Q: Which surface of the DUF2524 domain-containing protein from Bacillota does this nanobody cover? The two starting sequences come first.
Target: MSCSSLKNRFEEMKNDGNLNFNDAITLYNDLQGSLDAHRMELVDLQAANETARAEHLEQHIQDGERMLAEIHKMTLS
Starting nanobody: EVQLVESGGGLVQAGGSLRLSCAASGSISSTFAIGWYRQAPGKQRVVVASIRRSGIIDYSNSVKGRFTISRDNAKNTVYLQMNSLKPEDTAVYYCWLLSSNLKFYWGQGTQVTVSS

The predicted pose of the binder on its target:
């Protein structure tokens, strides 16, 4: 499960203009799983003092959280 | 805080039917949506059916006309009636629930195997 793959799916969903509820649910679920995994990885990087990698991963986490919020607004609210 | 337990899976010949059940540990009447995923070996999970709180039902194209989702709020149970089963329907089927505060819950899954 890659960040670029999830971002591509999100952008395709947005650009399609025809919001499919089941696809949004699937993407929301996959994105939550990816974020949970990244948050666990962040703890490991911080413990290892991998500061540059940790900062990079934090940005990916923030991007994922923004995508979750957008899916929520578009389909789940 | 919500537990989901699936049942009804098994081995069935192509063309056959199965009915899956999903019992929830709490009220499902307040959920935003409830439904079913499936995951075949080596593939990502795909939502096959959903019911929104409003009553709107959505199916994936691969199961439309063959699968029927329903719910019984008094029993806190959701069902998936699967007819005209095909080998490509072979997967682990998971019940899922999206709470009113947008938290996902899944069960442990039930295996459905459709032989040719």
């Amino acid at each position: 499960m890659s960040c670029s793959s999830l971002k591509n799916r999100f952008e395709e969903m947005k650009n399609d203009g025809n919001l499919n509820f089941n696809d949004a649910i699937t993407l929301y679920n996959d994105l939550q799983g990816s974020l949970d995994a990244h948050r666990m990885e962040l703890v490991d990087l911080q413990a290892a003092n991998e500061t540059a990698r940790a900062e990079h991963l934090e940005q990916h986490i923030q991007d994922g959280e923004r995508m979750l919020a957008e899916i929520h607004k578009m389909t789940l609210s | 805080e919500v537990q989901l337990v699936e049942s009804g899976g098994g081995l069935v010949q192509a063309g056959g039917s199965l009915r899956l059940s999903c019992a929830a540990s709490g009220s499902i009447s307040s959920t935003f949506a409830i439904g079913w995923y499936r995951q075949a070996p080596g593939k990502q999970r795909v939502v096959v059916a959903s019911i929104r709180r409003s009553g709107i039902i959505d199916y994936s194209n691969s199961v439309k006309g063959r699968f029927t989702i329903s719910r019984d709020n008094a029993k806190n149970t959701v069902y998936l009636q699967m007819n005209s089963l095909k080998p490509e329907d072979t997967a682990v089927y998971y019940c899922w629930l999206l709470s009113s505060n947008l938290k996902f819950y899944w069960g442990q899954g039930t295996q459905v195997t459709v032989s040719s």

A: It covers a mostly helical surface built from two stretches of the target. One runs from Phe21 to Arg39 and offers Phe21, Ile25 and Tyr28 as greasy or aromatic patches, with polar and charged residues such as Asn22, Asp30, Gln32 and Asp36 among them. The other runs from Leu68 to the chain's end at Ser77 and includes Ala69, His72, Met74 and Thr75. The structures and binding effects discussed here are computed predictions, not measurements, and would need experimental confirmation. The starting nanobody is not placed on the target with any confidence, so its own contacts cannot be read reliably.

Q: Trial 1 is F32S, in the first binding loop, CDR1. What does replacing that phenylalanine with serine do?

A: It scores above the start and becomes the running best. Since the start has no dependable placement, there is no clear "before" for Phe32. In the new model, the binder's Ser32 makes only marginal contact with the target's Thr75. The change swaps a large aromatic ring for a small polar group, but so slight a contact does not explain the gain.

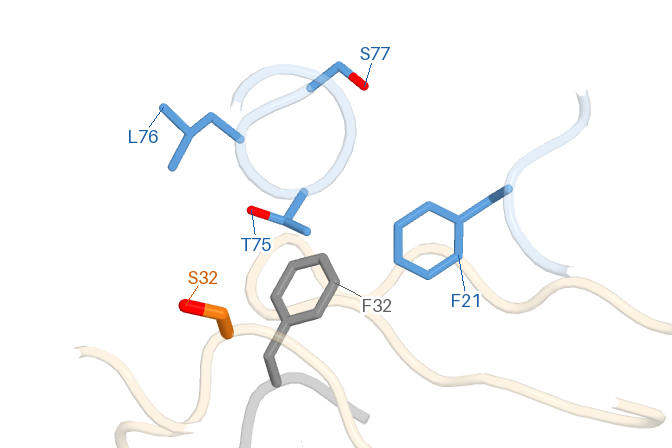
F32S in close-up, with the old side chain in gray, the new one in orange and the target's Phe21, Thr75, Leu76 and Ser77 in blue. Only one of the repeated predictions is pictured each time, with dashes for its possible hydrogen bonds; the text follows the consensus of the predictions, so the two can differ.

Q: Trial 2 is L98K, in CDR3, made on the design that carries Ser32. How does lysine fare there?

A: It is predicted to destabilize the complex strongly, so the running best stays. Leu98 of the binder rests against the target's Tyr28. With Lys98, the model no longer places the nanobody confidently. A likely reason is that a charged side chain is a poor substitute for a greasy one beside an aromatic ring.

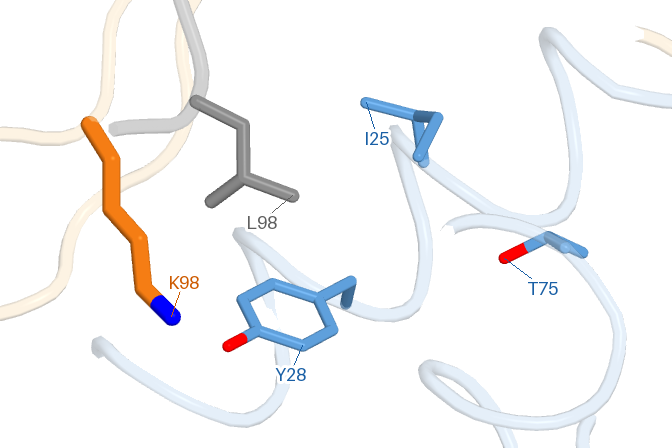
L98K in close-up, with the target's Ile25, Tyr28 and Thr75.

Q: Trial 3 is F104L, near the end of CDR3. What happens when this phenylalanine becomes leucine?

A: The change is predicted to stabilize the complex by a large margin, and it joins F32S in the running best. Phe104 sits against the target's Ile25 and Asn29; Leu104 sits against Tyr28 and Asn29, and its backbone hydrogen-bonds to Gln32. Elsewhere, the binder's Ser32 now contacts His72 and Thr75 more fully, and the backbone of Ser99 hydrogen-bonds to His72. Perhaps the smaller, still greasy side chain lets the loop settle closer.

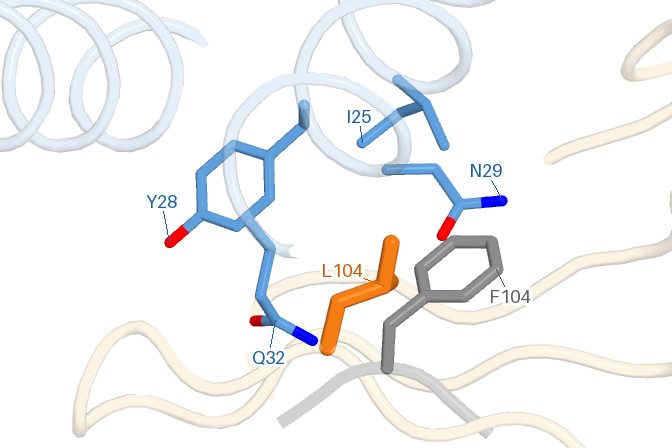
F104L in close-up, with the target's Ile25, Tyr28, Asn29 and Gln32.

Q: Trial 4 is S99Q, also in CDR3. Does a longer polar side chain matter at this position?

A: It is predicted to be harmless, scoring about level with the running best, and it is not carried forward. The backbone hydrogen bond from Ser99 to the target's His72 disappears, leaving Gln99 with only a glancing contact there. Meanwhile, the backbone of the binder's Val47 gains a hydrogen bond to Thr26. That gain may offset the loss.

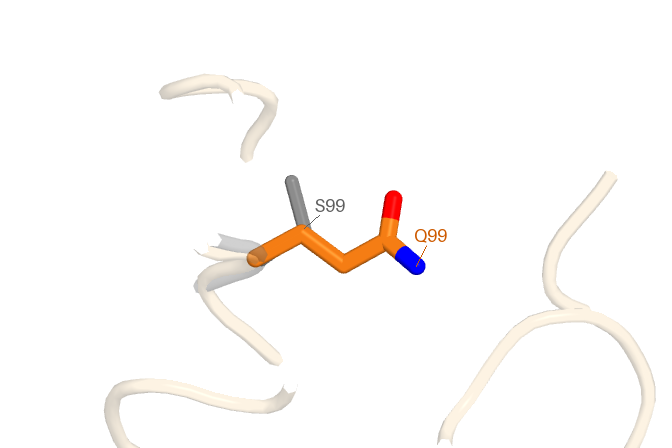
S99Q in close-up, with no target residue near enough to be drawn.

Q: Trial 5 is L102V, in CDR3. What does trimming leucine to valine do?

A: It scores far below the running best, which is kept. Leu102 of the binder touches the target's Leu68, Ala69 and His72, while its backbone hydrogen-bonds to Tyr28. Val102 keeps that hydrogen bond and the contacts with Leu68 and His72, and touches Tyr28 as well, but loses Ala69. The shorter side chain probably falls short of Ala69, though so small a shift in contacts hardly accounts for so large a drop.

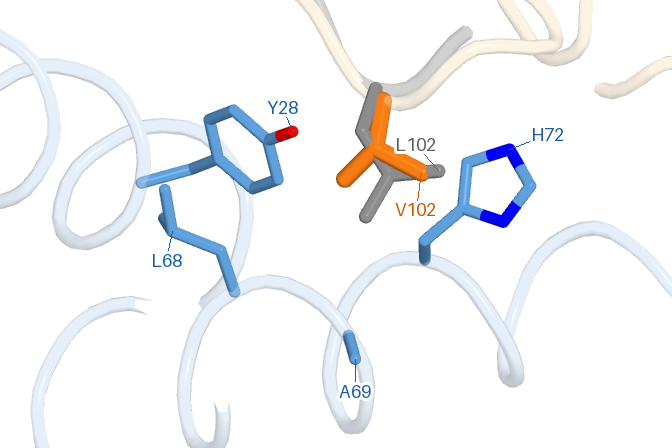
L102V in close-up, with the target's Tyr28, Leu68, Ala69 and His72.

Q: Trial 6 is L102W, at the same position. What does a much larger side chain do?

A: This change is predicted to be very harmful, and the running best is unchanged. The leucine's contacts with Leu68, Ala69 and His72 cannot be traced into the variant, because the model gives no trustworthy placement for it. The bulk of tryptophan is the plainest suspect.

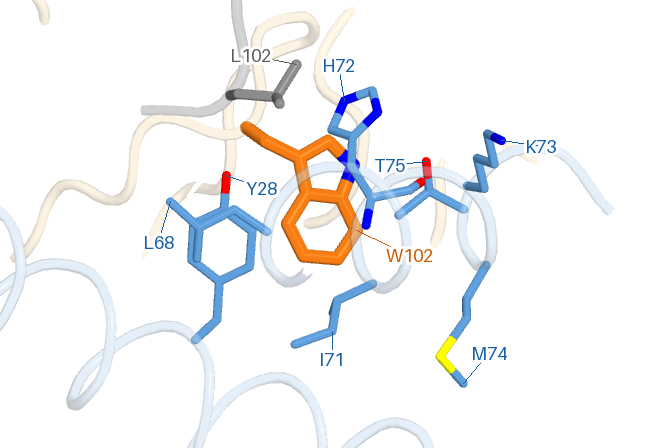
L102W laid onto the earlier design's pose, with the target's Tyr28, Leu68, Ile71, His72, Lys73, Met74 and Thr75.

Q: Trial 7 is S32D, back in CDR1. Can aspartate stand in for the small serine?

A: It scores below the running best, plainly but not drastically, and is set aside. Ser32 hydrogen-bonds to the target's His72 and lies against both His72 and Thr75. Asp32 keeps the hydrogen bond and the Thr75 contact but fits less closely against His72, and the binder's Leu102 loses touch with Ala69. The contacts account for a modest loss; whether the added negative charge matters is unclear.

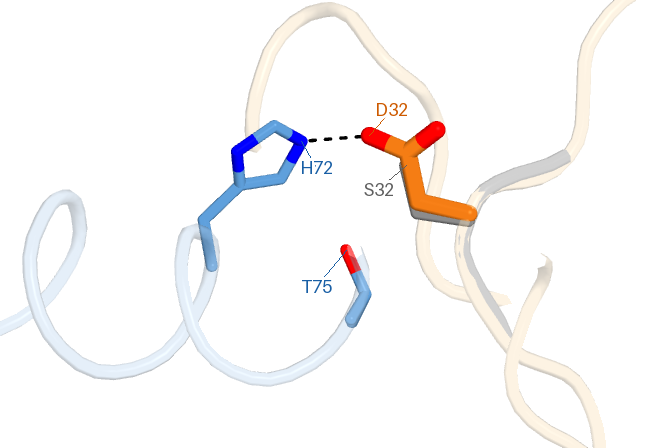
S32D in close-up, with the target's His72 and Thr75.

Q: Trial 8 is L102R, returning to position 102 in CDR3. What does a long, charged side chain do there?

A: It is predicted to be harmless, about equal to the running best, and is not adopted. Arg102 gives up the target's Leu68 but stays against Ala69 and His72, and its backbone still hydrogen-bonds to Tyr28. The backbone of Val47 also picks up a hydrogen bond to Thr26. Arginine's length probably lets it keep the Ala69 contact that valine loses.

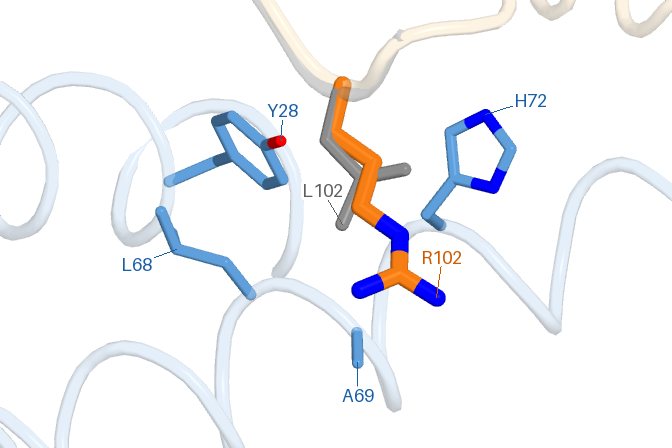
L102R in close-up, with the target's Tyr28, Leu68, Ala69 and His72.

Q: Trial 9 is R52Y, in CDR2. What follows from putting tyrosine in place of arginine?

A: The complex is predicted to be strongly destabilized, and the running best stands. Arg52 of the binder lies along the target's Phe21 and Thr75, and its side chain hydrogen-bonds to the backbone of Met74. With Tyr52, no reliable placement remains. Tyrosine can form hydrogen bonds too, but it lacks arginine's reach and positive charge, which may be what this spot uses.

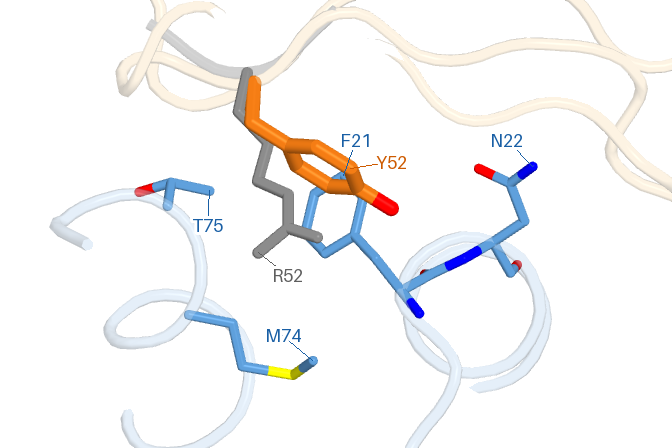
R52Y laid onto the earlier design's pose, with the target's Phe21, Asn22, Met74 and Thr75.

Q: Trial 10 is S32V, at the CDR1 position again. What does a small greasy residue do?

A: It scores far below the running best and is dropped. Val32 leaves the target's His72 and Thr75 and sits against Leu76 instead. Other binder residues also let go: Leu98 and the backbone of Ser99 both lose His72, and Leu102 loses Ala69. Valine's side chain cannot hydrogen-bond, so the link that Ser32 makes to His72 is gone.

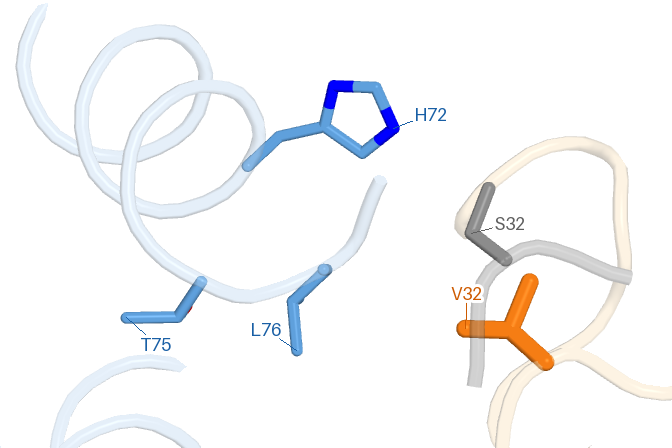
S32V in close-up, with the target's His72, Thr75 and Leu76.

Q: Trial 11 is S32L. Does a larger greasy side chain at position 32 behave differently?

A: Hardly: it is also predicted to be very harmful, and the running best remains. Leu32 holds on to the target's Thr75 but loses His72. Leu98, Ser99 and Leu102 of the binder lose the same contacts as they do with valine, while the backbone of Val47 gains a hydrogen bond to Thr26. Like valine, leucine offers His72 no hydrogen bond, and the gain at Thr26 evidently does not make up for it.

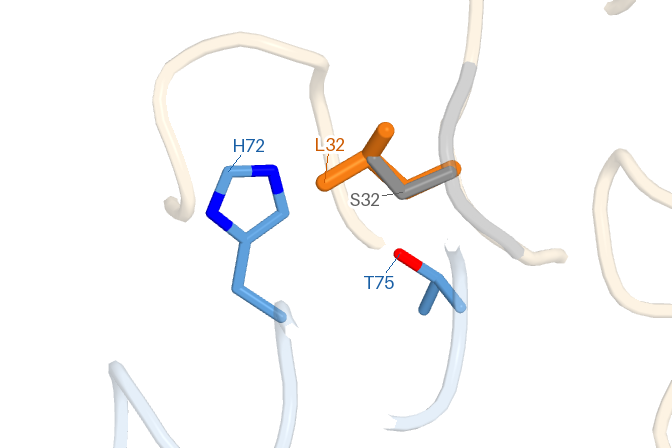
S32L in close-up, with the target's His72 and Thr75.

Q: Trial 12 is R52W, in CDR2. What does tryptophan do in place of Arg52?

A: It is predicted to destabilize the complex by a wide margin, leaving the running best as it is. Arg52's contacts with the target's Phe21 and Thr75, and its hydrogen bond to the backbone of Met74, give way to a model with no dependable placement. As with tyrosine, an aromatic ring replaces a long, positively charged side chain, and the loss of that character is a reasonable explanation.

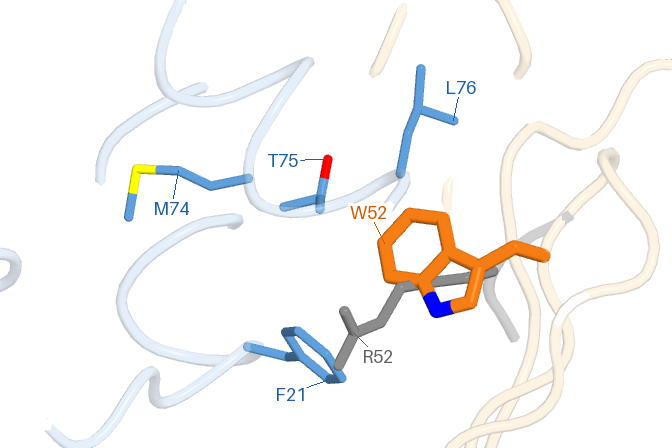
R52W in close-up, with the target's Phe21, Met74, Thr75 and Leu76.

Q: Trial 13 is L98A, in CDR3. How much does the size of this leucine matter?

A: A great deal, it seems: the change scores far below the running best and is not kept. In the running best, Leu98 fits against the target's Tyr28 and His72. Once it is cut back to alanine, the model loses its confident placement. Alanine is greasy but probably too small to fill the space between binder and target.

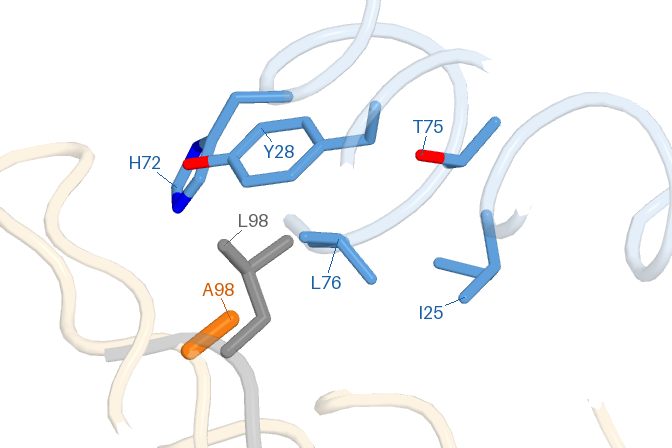
L98A in close-up, with the target's Ile25, Tyr28, His72, Thr75 and Leu76.

Q: Trial 14 is S32F, which puts the starting residue back at position 32, now alongside Leu104. What does it do in this setting?

A: It is predicted to be very harmful, so Ser32 stays in the running best. Serine's hydrogen bond to the target's His72 and its contact with Thr75 are replaced by a model without a settled placement. Phenylalanine is bulky and cannot make serine's side-chain hydrogen bond, and either trait could be responsible.

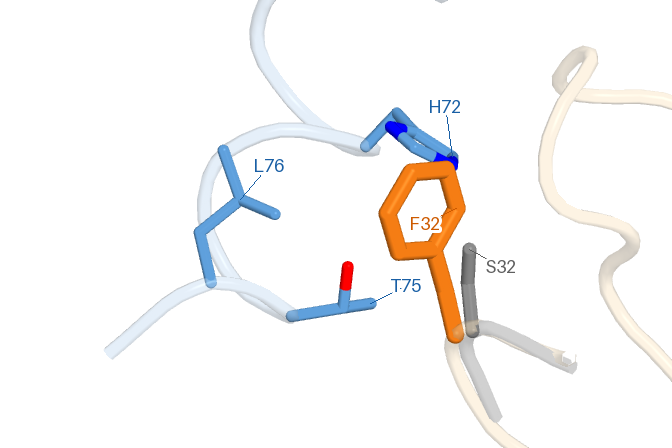
S32F laid onto the earlier design's pose, with the target's His72, Thr75 and Leu76.

Q: Trial 15 is A33W, next door in CDR1. What does tryptophan do where alanine sits?

A: It scores far below the running best, which is retained. The small Ala33 of the binder nestles against the target's Phe21. With Trp33, no firm placement survives. There is probably too little room for so large a side chain, even though an aromatic partner is nearby.

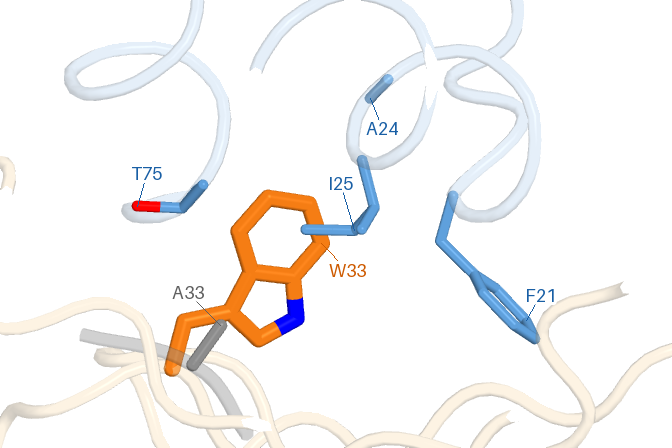
A33W in close-up, with the target's Phe21, Ala24, Ile25 and Thr75.

Q: Trial 16 is K103R, in CDR3. Does it matter which positively charged residue sits here?

A: Yes: arginine is predicted to be helpful, and it joins Ser32 and Leu104 in the running best. Lys103 only grazes the target's Tyr28, Gln32 and Asp36. Arg103 lies against Gln32 and forms a salt bridge with Asp36, although it also comes near the like-charged Arg39. The attraction to Asp36 probably outweighs that repulsion.

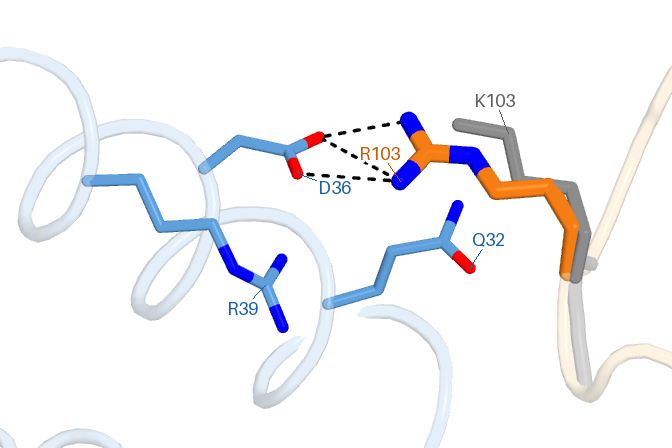
K103R in close-up, with the target's Gln32, Asp36 and Arg39.

Q: Trial 17 is L98T, on the design that now includes Arg103. How does threonine do at position 98?

A: It is predicted to destabilize the complex severely, and the running best is unchanged. Leu98's contacts with the target's Tyr28 and His72 are lost along with any confident placement. Threonine is both shorter and more polar than leucine, so it probably fills this greasy spot poorly.

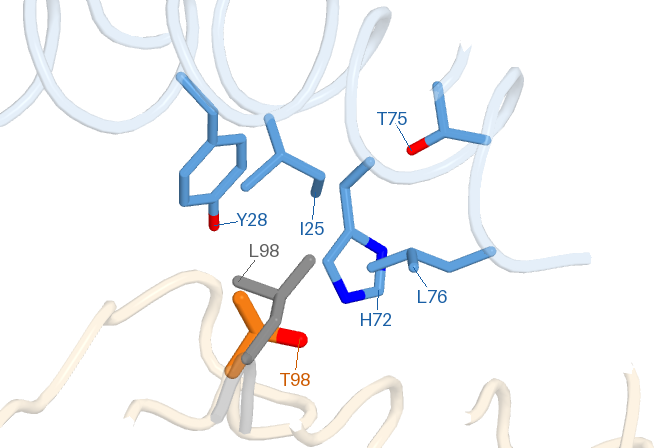
L98T in close-up, with the target's Ile25, Tyr28, His72, Thr75 and Leu76.

Q: Trial 18 is S50N, in CDR2. What happens when serine becomes the larger, still polar asparagine?

A: It scores far below the running best and is rejected. Ser50 touches the target's Phe21 and hydrogen-bonds to Asn22; Asn50 keeps Phe21 but loses that hydrogen bond. The whole nanobody shifts, bringing Val47 against Phe21 and Leu104 against Ile25. In exchange, Ser32 loses Thr75, Ala33 loses Phe21, and Arg45 loses its salt bridge with Asp30. Asparagine can hydrogen-bond, so its extra size is the likelier problem.

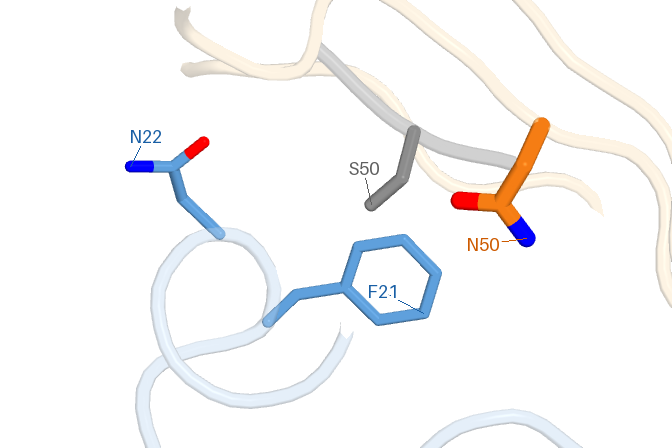
S50N in close-up, with the target's Phe21 and Asn22.

Q: Trial 19 is L98M. Can another greasy side chain replace Leu98?

A: Not according to the prediction, which is strongly harmful; the running best holds. Met98 stays against the target's Tyr28 and reaches Ile25, but loses His72. Ser32 and Arg52 of the binder also lose Thr75, and Arg52 loses its hydrogen bond to the backbone of Met74. Greasiness alone is apparently not enough, and leucine's particular shape may matter.

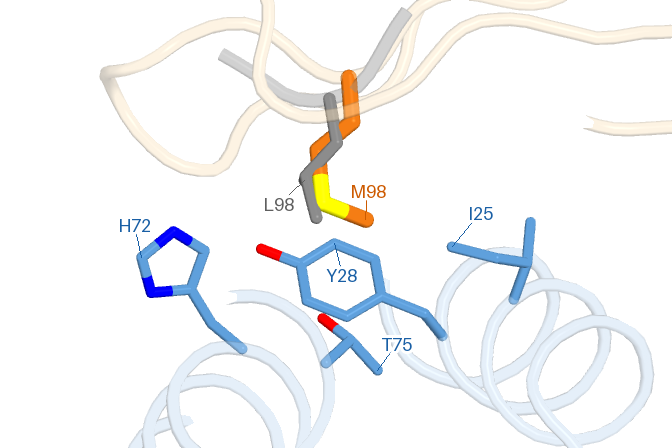
L98M in close-up, with the target's Ile25, Tyr28, His72 and Thr75.

Q: Which design stands at the end, and what is its sequence?

A: The best is the design from trial 16, which carries F32S + F104L + K103R. It scores far above the start, and its modelled placement is confident.
Final nanobody: EVQLVESGGGLVQAGGSLRLSCAASGSISSTSAIGWYRQAPGKQRVVVASIRRSGIIDYSNSVKGRFTISRDNAKNTVYLQMNSLKPEDTAVYYCWLLSSNLRLYWGQGTQVTVSS

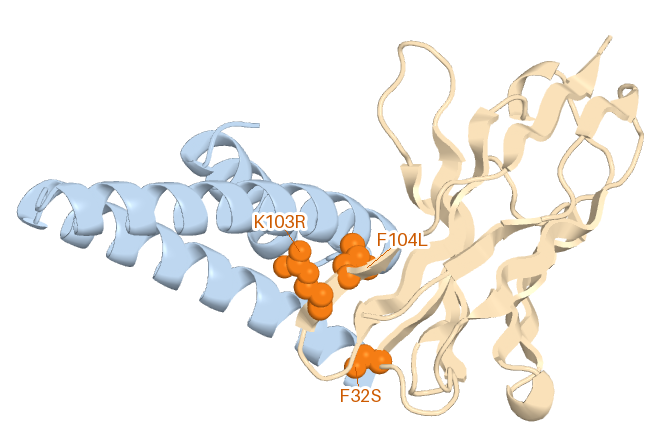
The whole final complex, with the target in pale blue, the binder in pale orange and the side chains that differ from the start as orange spheres.

Q: So what does this target want from a binder?

A: The predictions favor a close fit with a few well-placed polar links. At position 98, facing Tyr28 and His72, they favor leucine: lysine, alanine, threonine and methionine all score far lower. At 104, leucine is strongly preferred to phenylalanine, the only alternative tried. Position 102 is more tolerant, accepting leucine or arginine beside Ala69 and His72, but not valine or tryptophan.

Near His72 and Thr75, position 32 favors a small polar serine. Aspartate costs something, and valine, leucine and phenylalanine cost much more. Around Phe21, small residues suit positions 33 and 50, where tryptophan and asparagine respectively do badly. Arg52 is best left alone, since neither tyrosine nor tryptophan replaces its link to the backbone of Met74.

For charge, arginine at 103 is favored over lysine, with Asp36 as its partner. Arg45 also pairs with Asp30, and Val47 and Trp106 add contacts from the framework, but none of these was varied, so their importance is untested. What to avoid, then, is bulk beside Phe21, greasy residues at position 32, and any substitute yet tried for Leu98.